The target is a transcriptional repressor from Chloroflexota, or possibly one domain of it.

Target sequence: MRPSEETLAAILSRNGYRITPQRRAVLHAIVSSNEHVTPAAVYSRAKRTCSKIGLVTVYRTLEALFELGLVCRIESSGKSQSYALAPEGHHHHIVCSGCGAVTDFSDCNLGDLERKLARETGFAIESHRLQFFGICPECRSRAAGEILK

Starting antibody Fv, numbered sequentially along each chain: VH: DVQLQESGPSLVKPSQTLSLTCSVTGDSVSSDAWSWIRKFPGNRLEYMGYVNVFGNTGYNPSLKSRISITRDTSKNQYYLDLNSVTTEDTATYYCANSRLQYWGQGTLVTVSA VL: DIVLTQSPATLSVTPGNSVSLSCRASQSISDKLHWYQQKSHESPRLLIKYTSTLMSGIPSRFRGRGRGTRFRLSINSVETEDFGMYFCQQNYSNNRTFGGGTKLEIK

Co-folded model of the target and the binder:
Amino acid sequence: MRPSEETLAAILSRNGYRITPQRRAVLHAIVSSNEHVTPAAVYSRAKRTCSKIGLVTVYRTLEALFELGLVCRIESSGKSQSYALAPEGHHHHIVCSGCGAVTDFSDCNLGDLERKLARETGFAIESHRLQFFGICPECRSRAAGEILK
Amino acid sequence: DVQLQESGPSLVKPSQTLSLTCSVTGDSVSSDAWSWIRKFPGNRLEYMGYVNVFGNTGYNPSLKSRISITRDTSKNQYYLDLNSVTTEDTATYYCANSRLQYWGQGTLVTVSA
Amino acid sequence: DIVLTQSPATLSVTPGNSVSLSCRASQSISDKLHWYQQKSHESPRLLIKYTSTLMSGIPSRFRGRGRGTRFRLSINSVETEDFGMYFCQQNYSNNRTFGGGTKLEIK
């Protein structure tokens, strides 16, 4: 699920970034795009709603999102970069088989799996949930200190 | 004020998993993105990876087969697991926020037989 | 990976004199270079973001400049608290990388 403009603004504000009308226009441009965004495309779209927007504001906003892990950079030829939003609300669980502890995780690459499955099955994938089972670090450390067979 | 403190073993044997904890005070683990960085004996720094506000991770490609960064929001902690260590993993390990503004004091982990 | 090459490896200076530290990137990274200081037994401290933006609390004797592949950190009138290691770090690629460092030491 893609994060909303409001969610991104709240995270930036909580982390010390001012949410000016210019920056909000950039966030809106990013969120309203379907997949990858380039700084040029973001600038062009943001300028439609905020004519005073500068390209520096676009880059600085994308950099802030990148530093907070809210976008991933997608390397293309040489000088230009594309960005993809990190998904919101997708927590995957690892359950310890030894003690029942639950750890959350996520990975930016699960979007690729969803796209592959959508192509193979013809489904419009709306969400996913993954659950793994394993041995937590605490249980592994305890087992490593004991003779087990 | 945000404060970070690494904890874990100072000595790990080759082939084992290095497991470290970062305890965060002064902010919620769920409110920022959090990273692990290490400094090798020759003063070389390596960014290892992060976990973001949504729980998504991004890892250094050279470590991707061995690294896991997780968090526990109820304990206000996040963790590093580095599998199958060798003596080349001997380093001082730092936790930090992803913007690298707030750093822990670092903990030296020696990998030795 | 983007390789950052810092030079010199060691720079000896008498307090009061000025110095300039070099960081060169293996490809253009625009202005996405940060500078860190690490004193003995301390954690790294972020000095400068995006080539030239001083962080709050960093003295104005520190100045960064550069673009593309060539970057410099200048310290005007070095003070005794400035001695230590200096690292550059690129924030251009997903795999952030650090330079090898420059040690600033008393002459």

All structures and binding changes described here came from computer predictions, and none was measured.

The first trial made the light-chain mutation Y92->S in CDR-L3, which was expected to hurt binding. The tyrosine had packed against target Q81 and hydrogen-bonded to the backbone of target G78, while its own backbone bonded to target R73 and Q81. Serine kept the bonds made by its backbone but lost the rest. Its neighbors formed new hydrogen bonds, yet light-chain Y50 lost its bond to target E67 and light-chain N91 came away from target F66. The smaller side chain apparently gave up more than the loop recovered, and the starting design remained the parent sequence.

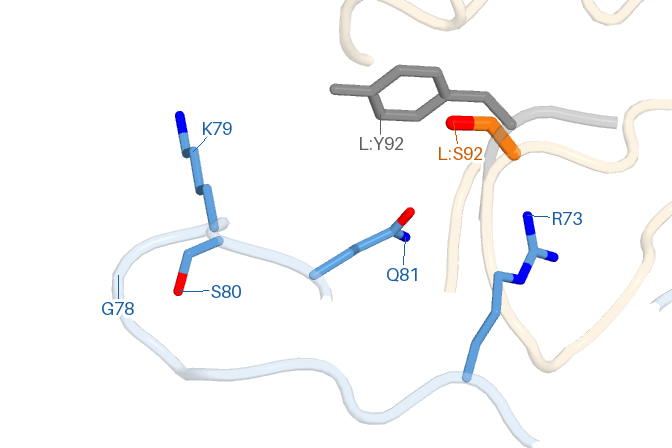
Light-chain Y92->S near target R73, G78 and Q81, with the old side chain in gray, the new one in orange and target residues in blue. In every panel, a dashed line is a polar contact in that particular model; the description keeps to bonds found in a majority of the models.

Trial 2 introduced heavy-chain G55->D in CDR-H2 and was predicted to be damaging. The glycine had only grazed target F105 and S106, and aspartate made no lasting contact, so the contacts alone did not explain the result. Glycine allows backbone angles that other residues adopt with difficulty, and it may have helped shape this loop. The mutation was dropped.

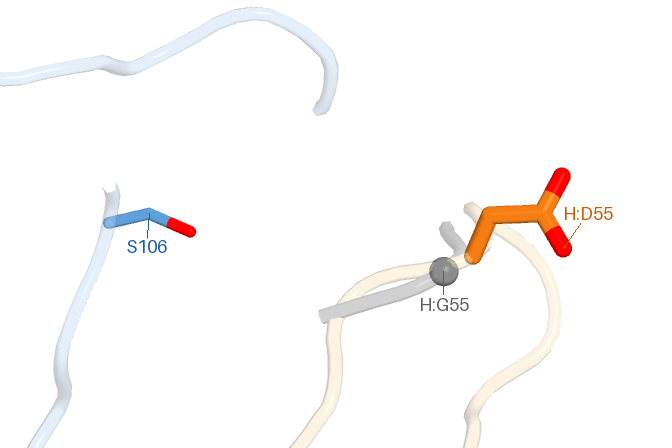
Heavy-chain G55->D beside target S106.

Heavy-chain F54->Y, the CDR-H2 mutation in trial 3, was expected to hurt binding severely. Phenylalanine had nestled among target T7 and I11 on a helix and P3, L70, P87 and E88 in loops. With tyrosine, the complex could not be modelled reliably. Tyrosine adds only a hydroxyl, but that group needs room and a hydrogen-bond partner, which this largely nonpolar pocket may not have offered. F54 stayed.

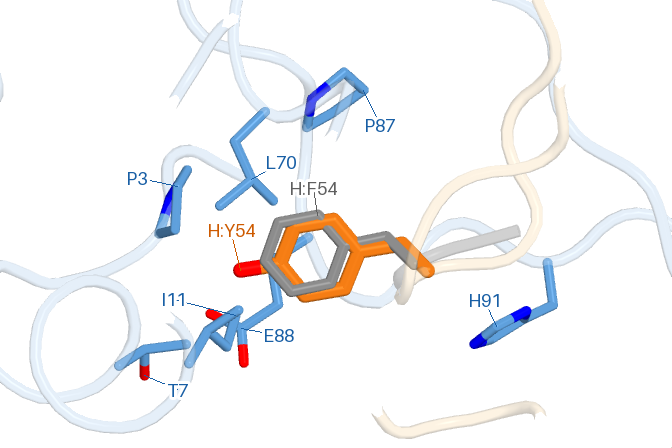
Heavy-chain F54->Y, laid onto the earlier design's pose, among target P3, T7, I11, L70, P87 and E88.

In trial 4, heavy-chain N56->H in the same loop was predicted to be damaging. Asparagine had packed against target P87 and S106, hydrogen-bonding to the backbone of P87 and to S106. Histidine retained only the packing on P87. Although both side chains are polar, the larger ring probably could not place its donors and acceptors where the amide had. The parent sequence kept N56.

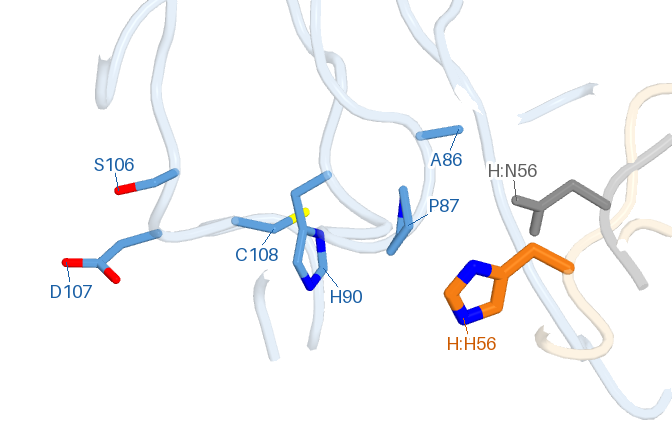
Heavy-chain N56->H near target P87 and S106.

Trial 5 tested heavy-chain G58->L, also in CDR-H2, and this was predicted to be advantageous. Glycine had made no consistent contact, whereas leucine just reached C72 on a target strand. In addition, light-chain R96 now packed against target F66 and hydrogen-bonded to its backbone. Since leucine itself touched so little, the benefit may have been partly indirect, with its nonpolar bulk filling space and settling nearby side chains. L58 became part of the parent sequence.

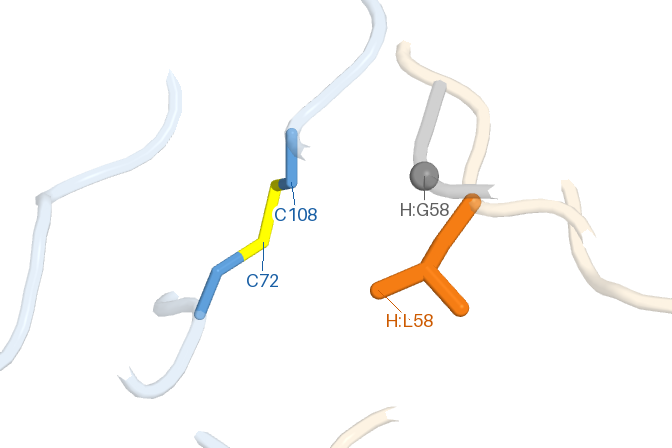
Heavy-chain G58->L with target C72 and C108.

Light-chain Y92->S returned in trial 6, on the updated parent sequence, and was predicted to be tolerated. Serine preserved the bond from its backbone to target R73 and gave up the packing on Q81. Light-chain Y50 gained a hydrogen bond to target E63, while light-chain N91 lost one to E67. In this background the tyrosine already lacked its bond to target G78, so there may have been less to lose. With no gain, the mutation was not adopted.

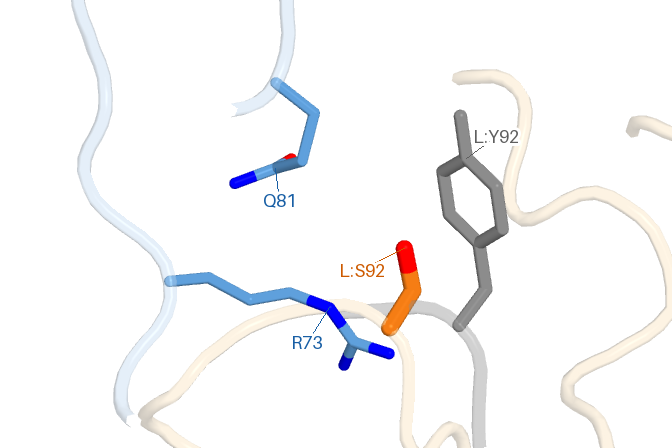
Light-chain Y92->S beside target R73 and Q81.

Trial 7 combined heavy-chain Y50->S and Y59->V in CDR-H2 with light-chain D31->S in CDR-L1, a set predicted to be highly damaging. Heavy-chain Y50 had rested on target G69, heavy-chain Y59 had no regular contact, and light-chain D31 had sat near the similarly charged target E63. No dependable binding arrangement emerged for the variant. Removing an aromatic ring from the exposed backbone of a glycine could have outweighed any relief of charge repulsion, but the effects of the mutations could not be separated. All were discarded.

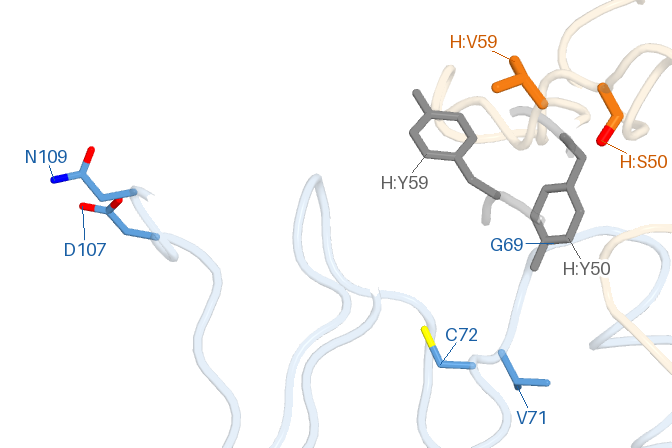
Heavy-chain Y50->S and Y59->V with target G69, V71, C72, D107 and N109.

Trial 8 reversed a charge in CDR-H3 with heavy-chain R99->D, which was expected to hurt binding greatly. Arginine had hydrogen-bonded to target N15, including its backbone, and lain against N15, Y17, E67 and L68. The aspartate variant could not be placed on the target with confidence. Aspartate is much shorter, cannot donate those hydrogen bonds and would bring negative charge toward target E67, any of which could have contributed. R99 was retained.

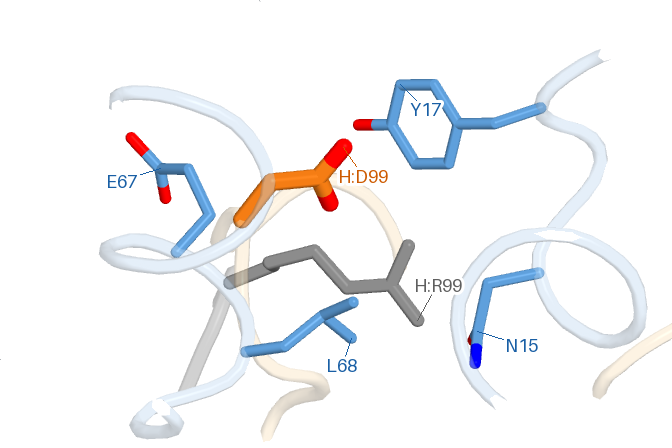
Heavy-chain R99->D among target N15, Y17, E67 and L68.

For trial 9, the mutation was heavy-chain D27->F in CDR-H1, and it was predicted to be tolerated. Aspartate had no stable contact, and phenylalanine only brushed target R14 and N15. Elsewhere, light-chain N91 lost its hydrogen bond to target E67. The position seemed too peripheral for an added ring to bury much surface, and the parent sequence was unchanged.

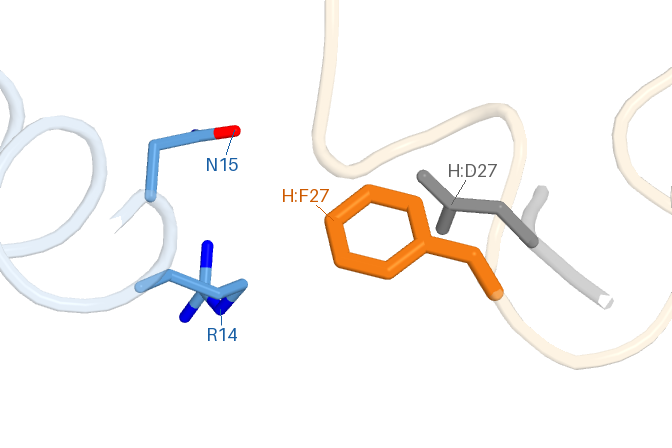
Heavy-chain D27->F near target R14 and N15.

Trial 10, light-chain S93->T in CDR-L3, was expected neither to help nor to hurt. Serine had lightly touched target F66 and R73, and threonine lightly touched only F66. The added methyl group evidently found little to pack against, and the mutation was set aside.

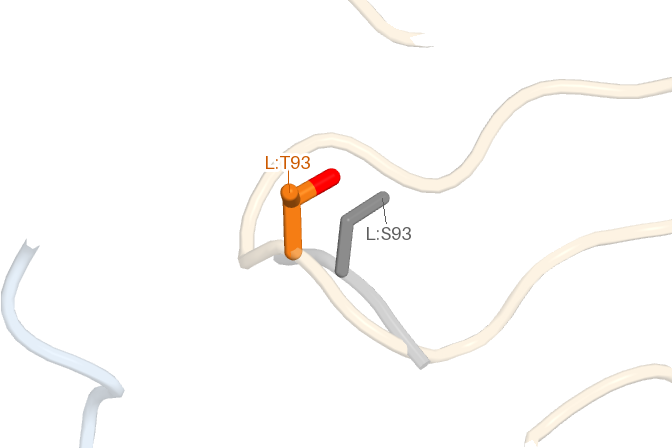
Light-chain S93->T, with no target residue close enough to be drawn.

Trial 11 repeated heavy-chain F54->Y, now alongside heavy-chain L58, and the prediction was again that it would be highly damaging. This time tyrosine was modelled against the same target residues as phenylalanine: P3, T7, I11, L70, P87 and E88. The contacts therefore did not account for the penalty. However, the hydroxyl gained no hydrogen bond to the target, consistent with the cost of burying a polar group without a partner. The parent sequence kept F54.

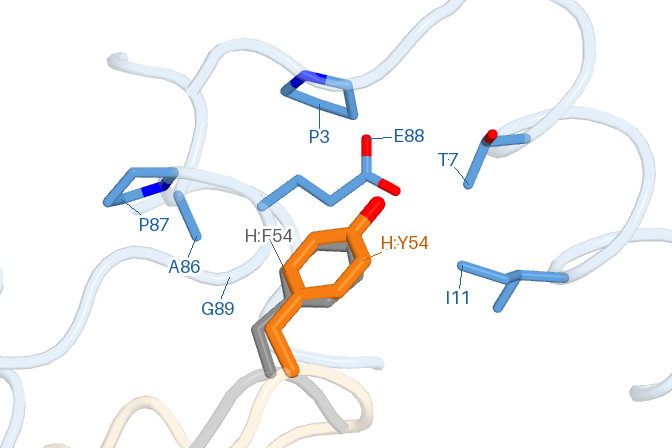
Heavy-chain F54->Y with target P3, T7, I11, P87 and E88.

In trial 12, light-chain R96->H in CDR-L3 was predicted to be tolerated. Histidine still packed against target F66 but lacked arginine's hydrogen bond to that residue's backbone. Light-chain K32 also lost its packing on target R73, and light-chain N91 its bond to E67. The neutral result suggested that covering F66 mattered more here than the hydrogen bond did. R96 remained in place.

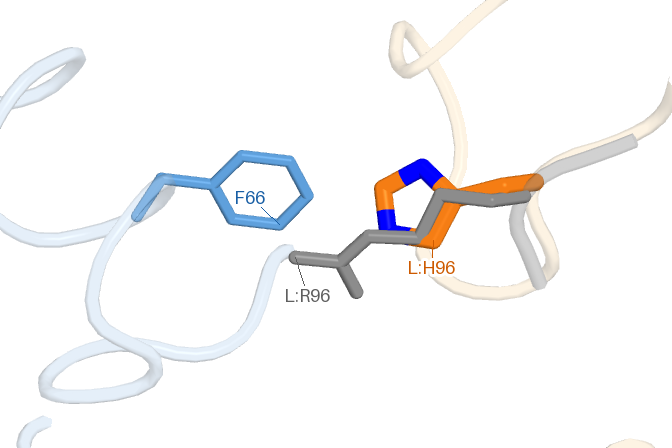
Light-chain R96->H beside target F66.

Trial 13 brought together heavy-chain D27->F and D32->S in CDR-H1 with light-chain S93->T, and the combination was expected to help. As before, heavy-chain F27 skimmed target R14 and N15, and light-chain T93 skimmed F66. Heavy-chain D32 had made only glancing contact with target N15 and L68, but serine hydrogen-bonded to N15. Heavy-chain R99 gained a hydrogen bond to target Y17, while losing one to N15 and its packing on N15 and L68.

A small, neutral hydroxyl may have suited the space beside target N15 and L68 better than a carboxylate. The other two mutations had been neutral individually, which pointed toward S32, but it was never tested alone and the gain could have depended on the combination. All three entered the parent sequence.

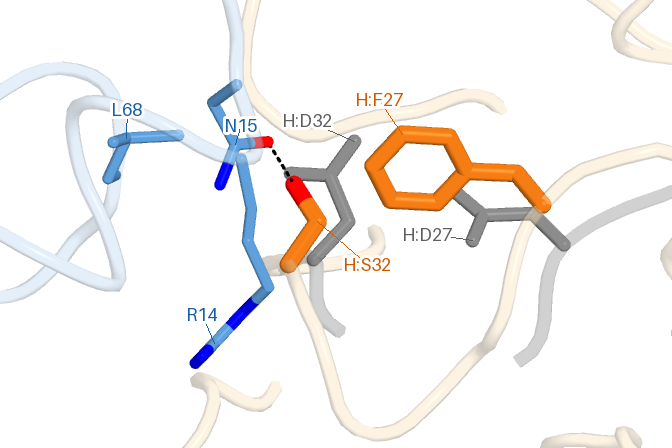
Heavy-chain D32->S and D27->F near target R14, N15 and L68.

Heavy-chain V53->P in CDR-H2 was examined in trial 14 and predicted to be tolerated. Valine had packed against target I11, and proline reached both I11 and L70. Light-chain R96 regained a hydrogen bond to the backbone of target F66, while light-chain K32 lost its packing on R73. Either compact nonpolar residue appeared to suit this patch, and V53 was kept.

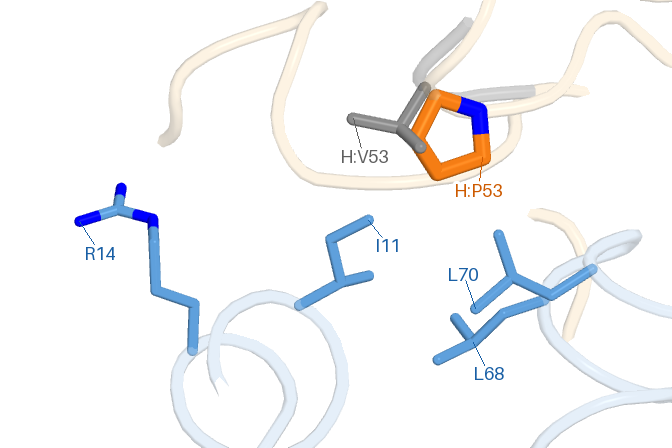
Heavy-chain V53->P with target I11, R14, L68 and L70.

Trial 15 made the neighboring mutation, heavy-chain N52->L, which was expected to hurt binding badly. Asparagine had packed on target G69 and hydrogen-bonded to its backbone. Leucine touched target L68 and G69 but could not make that bond, and the antibody shifted on the target. Heavy-chain F27 and V53 picked up contacts with target R14 and L68, respectively. However, heavy-chain Y50 left target G69, F54 left T7 and N56 left P87. The asparagine's bond had probably held CDR-H2 in register, and the mutation was rejected.

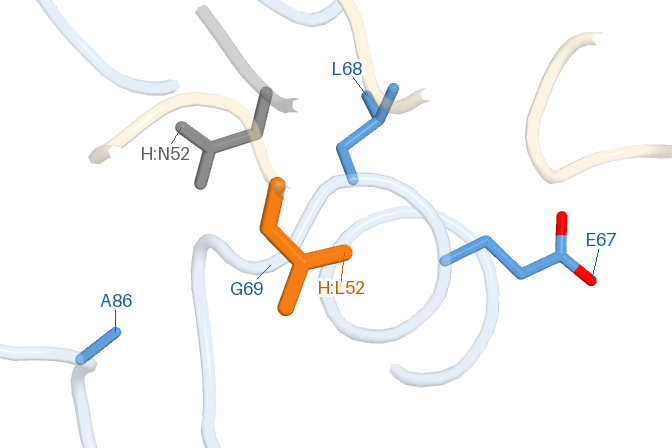
Heavy-chain N52->L near target E67, L68 and G69.

Trial 16 applied light-chain Y92->S to the current parent sequence, where it was predicted to be tolerated. Serine kept the bond from its backbone to target R73 but lost the hydrogen bond and packing with Q81, and light-chain Y50 no longer packed on target E63. As in trial 6, the tyrosine had no bond to target G78 to give up, which may explain why its value depended on the background. The mutation was not carried forward.

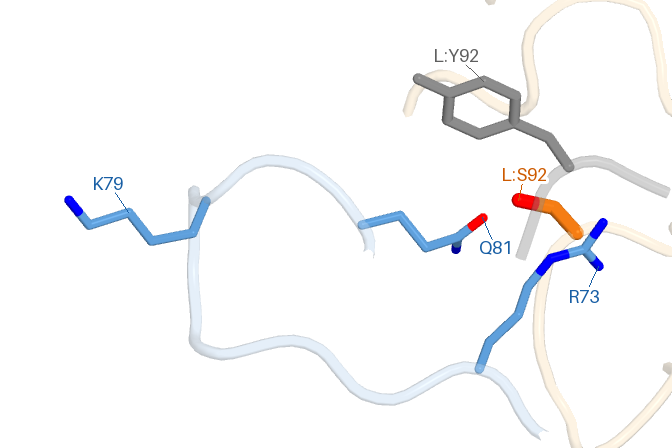
Light-chain Y92->S near target R73, K79 and Q81.

The best design overall was the parent sequence established in trial 13, carrying heavy-chain D27->F, D32->S and G58->L with light-chain S93->T. It was predicted to bind far better than the starting design, with a confidently modelled interface.

Final sequence: VH: DVQLQESGPSLVKPSQTLSLTCSVTGFSVSSSAWSWIRKFPGNRLEYMGYVNVFGNTLYNPSLKSRISITRDTSKNQYYLDLNSVTTEDTATYYCANSRLQYWGQGTLVTVSA VL: DIVLTQSPATLSVTPGNSVSLSCRASQSISDKLHWYQQKSHESPRLLIKYTSTLMSGIPSRFRGRGRGTRFRLSINSVETEDFGMYFCQQNYTNNRTFGGGTKLEIK

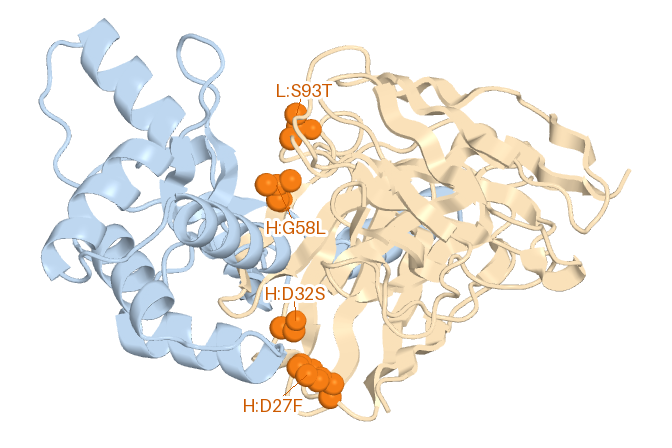
The final complex, with the target in pale blue, the antibody in pale orange and side chains that differ from the start as orange spheres.

Against this target, the predictions favored an interface anchored by the heavy chain. They called for phenylalanine at heavy-chain 54 in the pocket around target I11, L70 and P87, and for small amides at heavy-chain 52, bonding to the backbone of target G69, and 56, beside P87 and S106. They also favored the long, positive heavy-chain R99 near target N15, Y17 and E67. Around these anchors, the preferred residues were a compact nonpolar one at heavy-chain 53, glycine at 55, leucine at 58 and, at least in combination, serine at 32.

The light chain covered target E63, F66, E67 and R73 through its K32, Y50, N91, Y92, N94 and R96. It accepted conservative changes at 93 and 96, while serine at 92 was neutral at best. The predictions argued against adding a hydroxyl to the heavy-chain 54 ring, placing aspartate at heavy-chain 55 or 99, and replacing the CDR-H2 asparagines with side chains that could not reproduce their hydrogen bonds.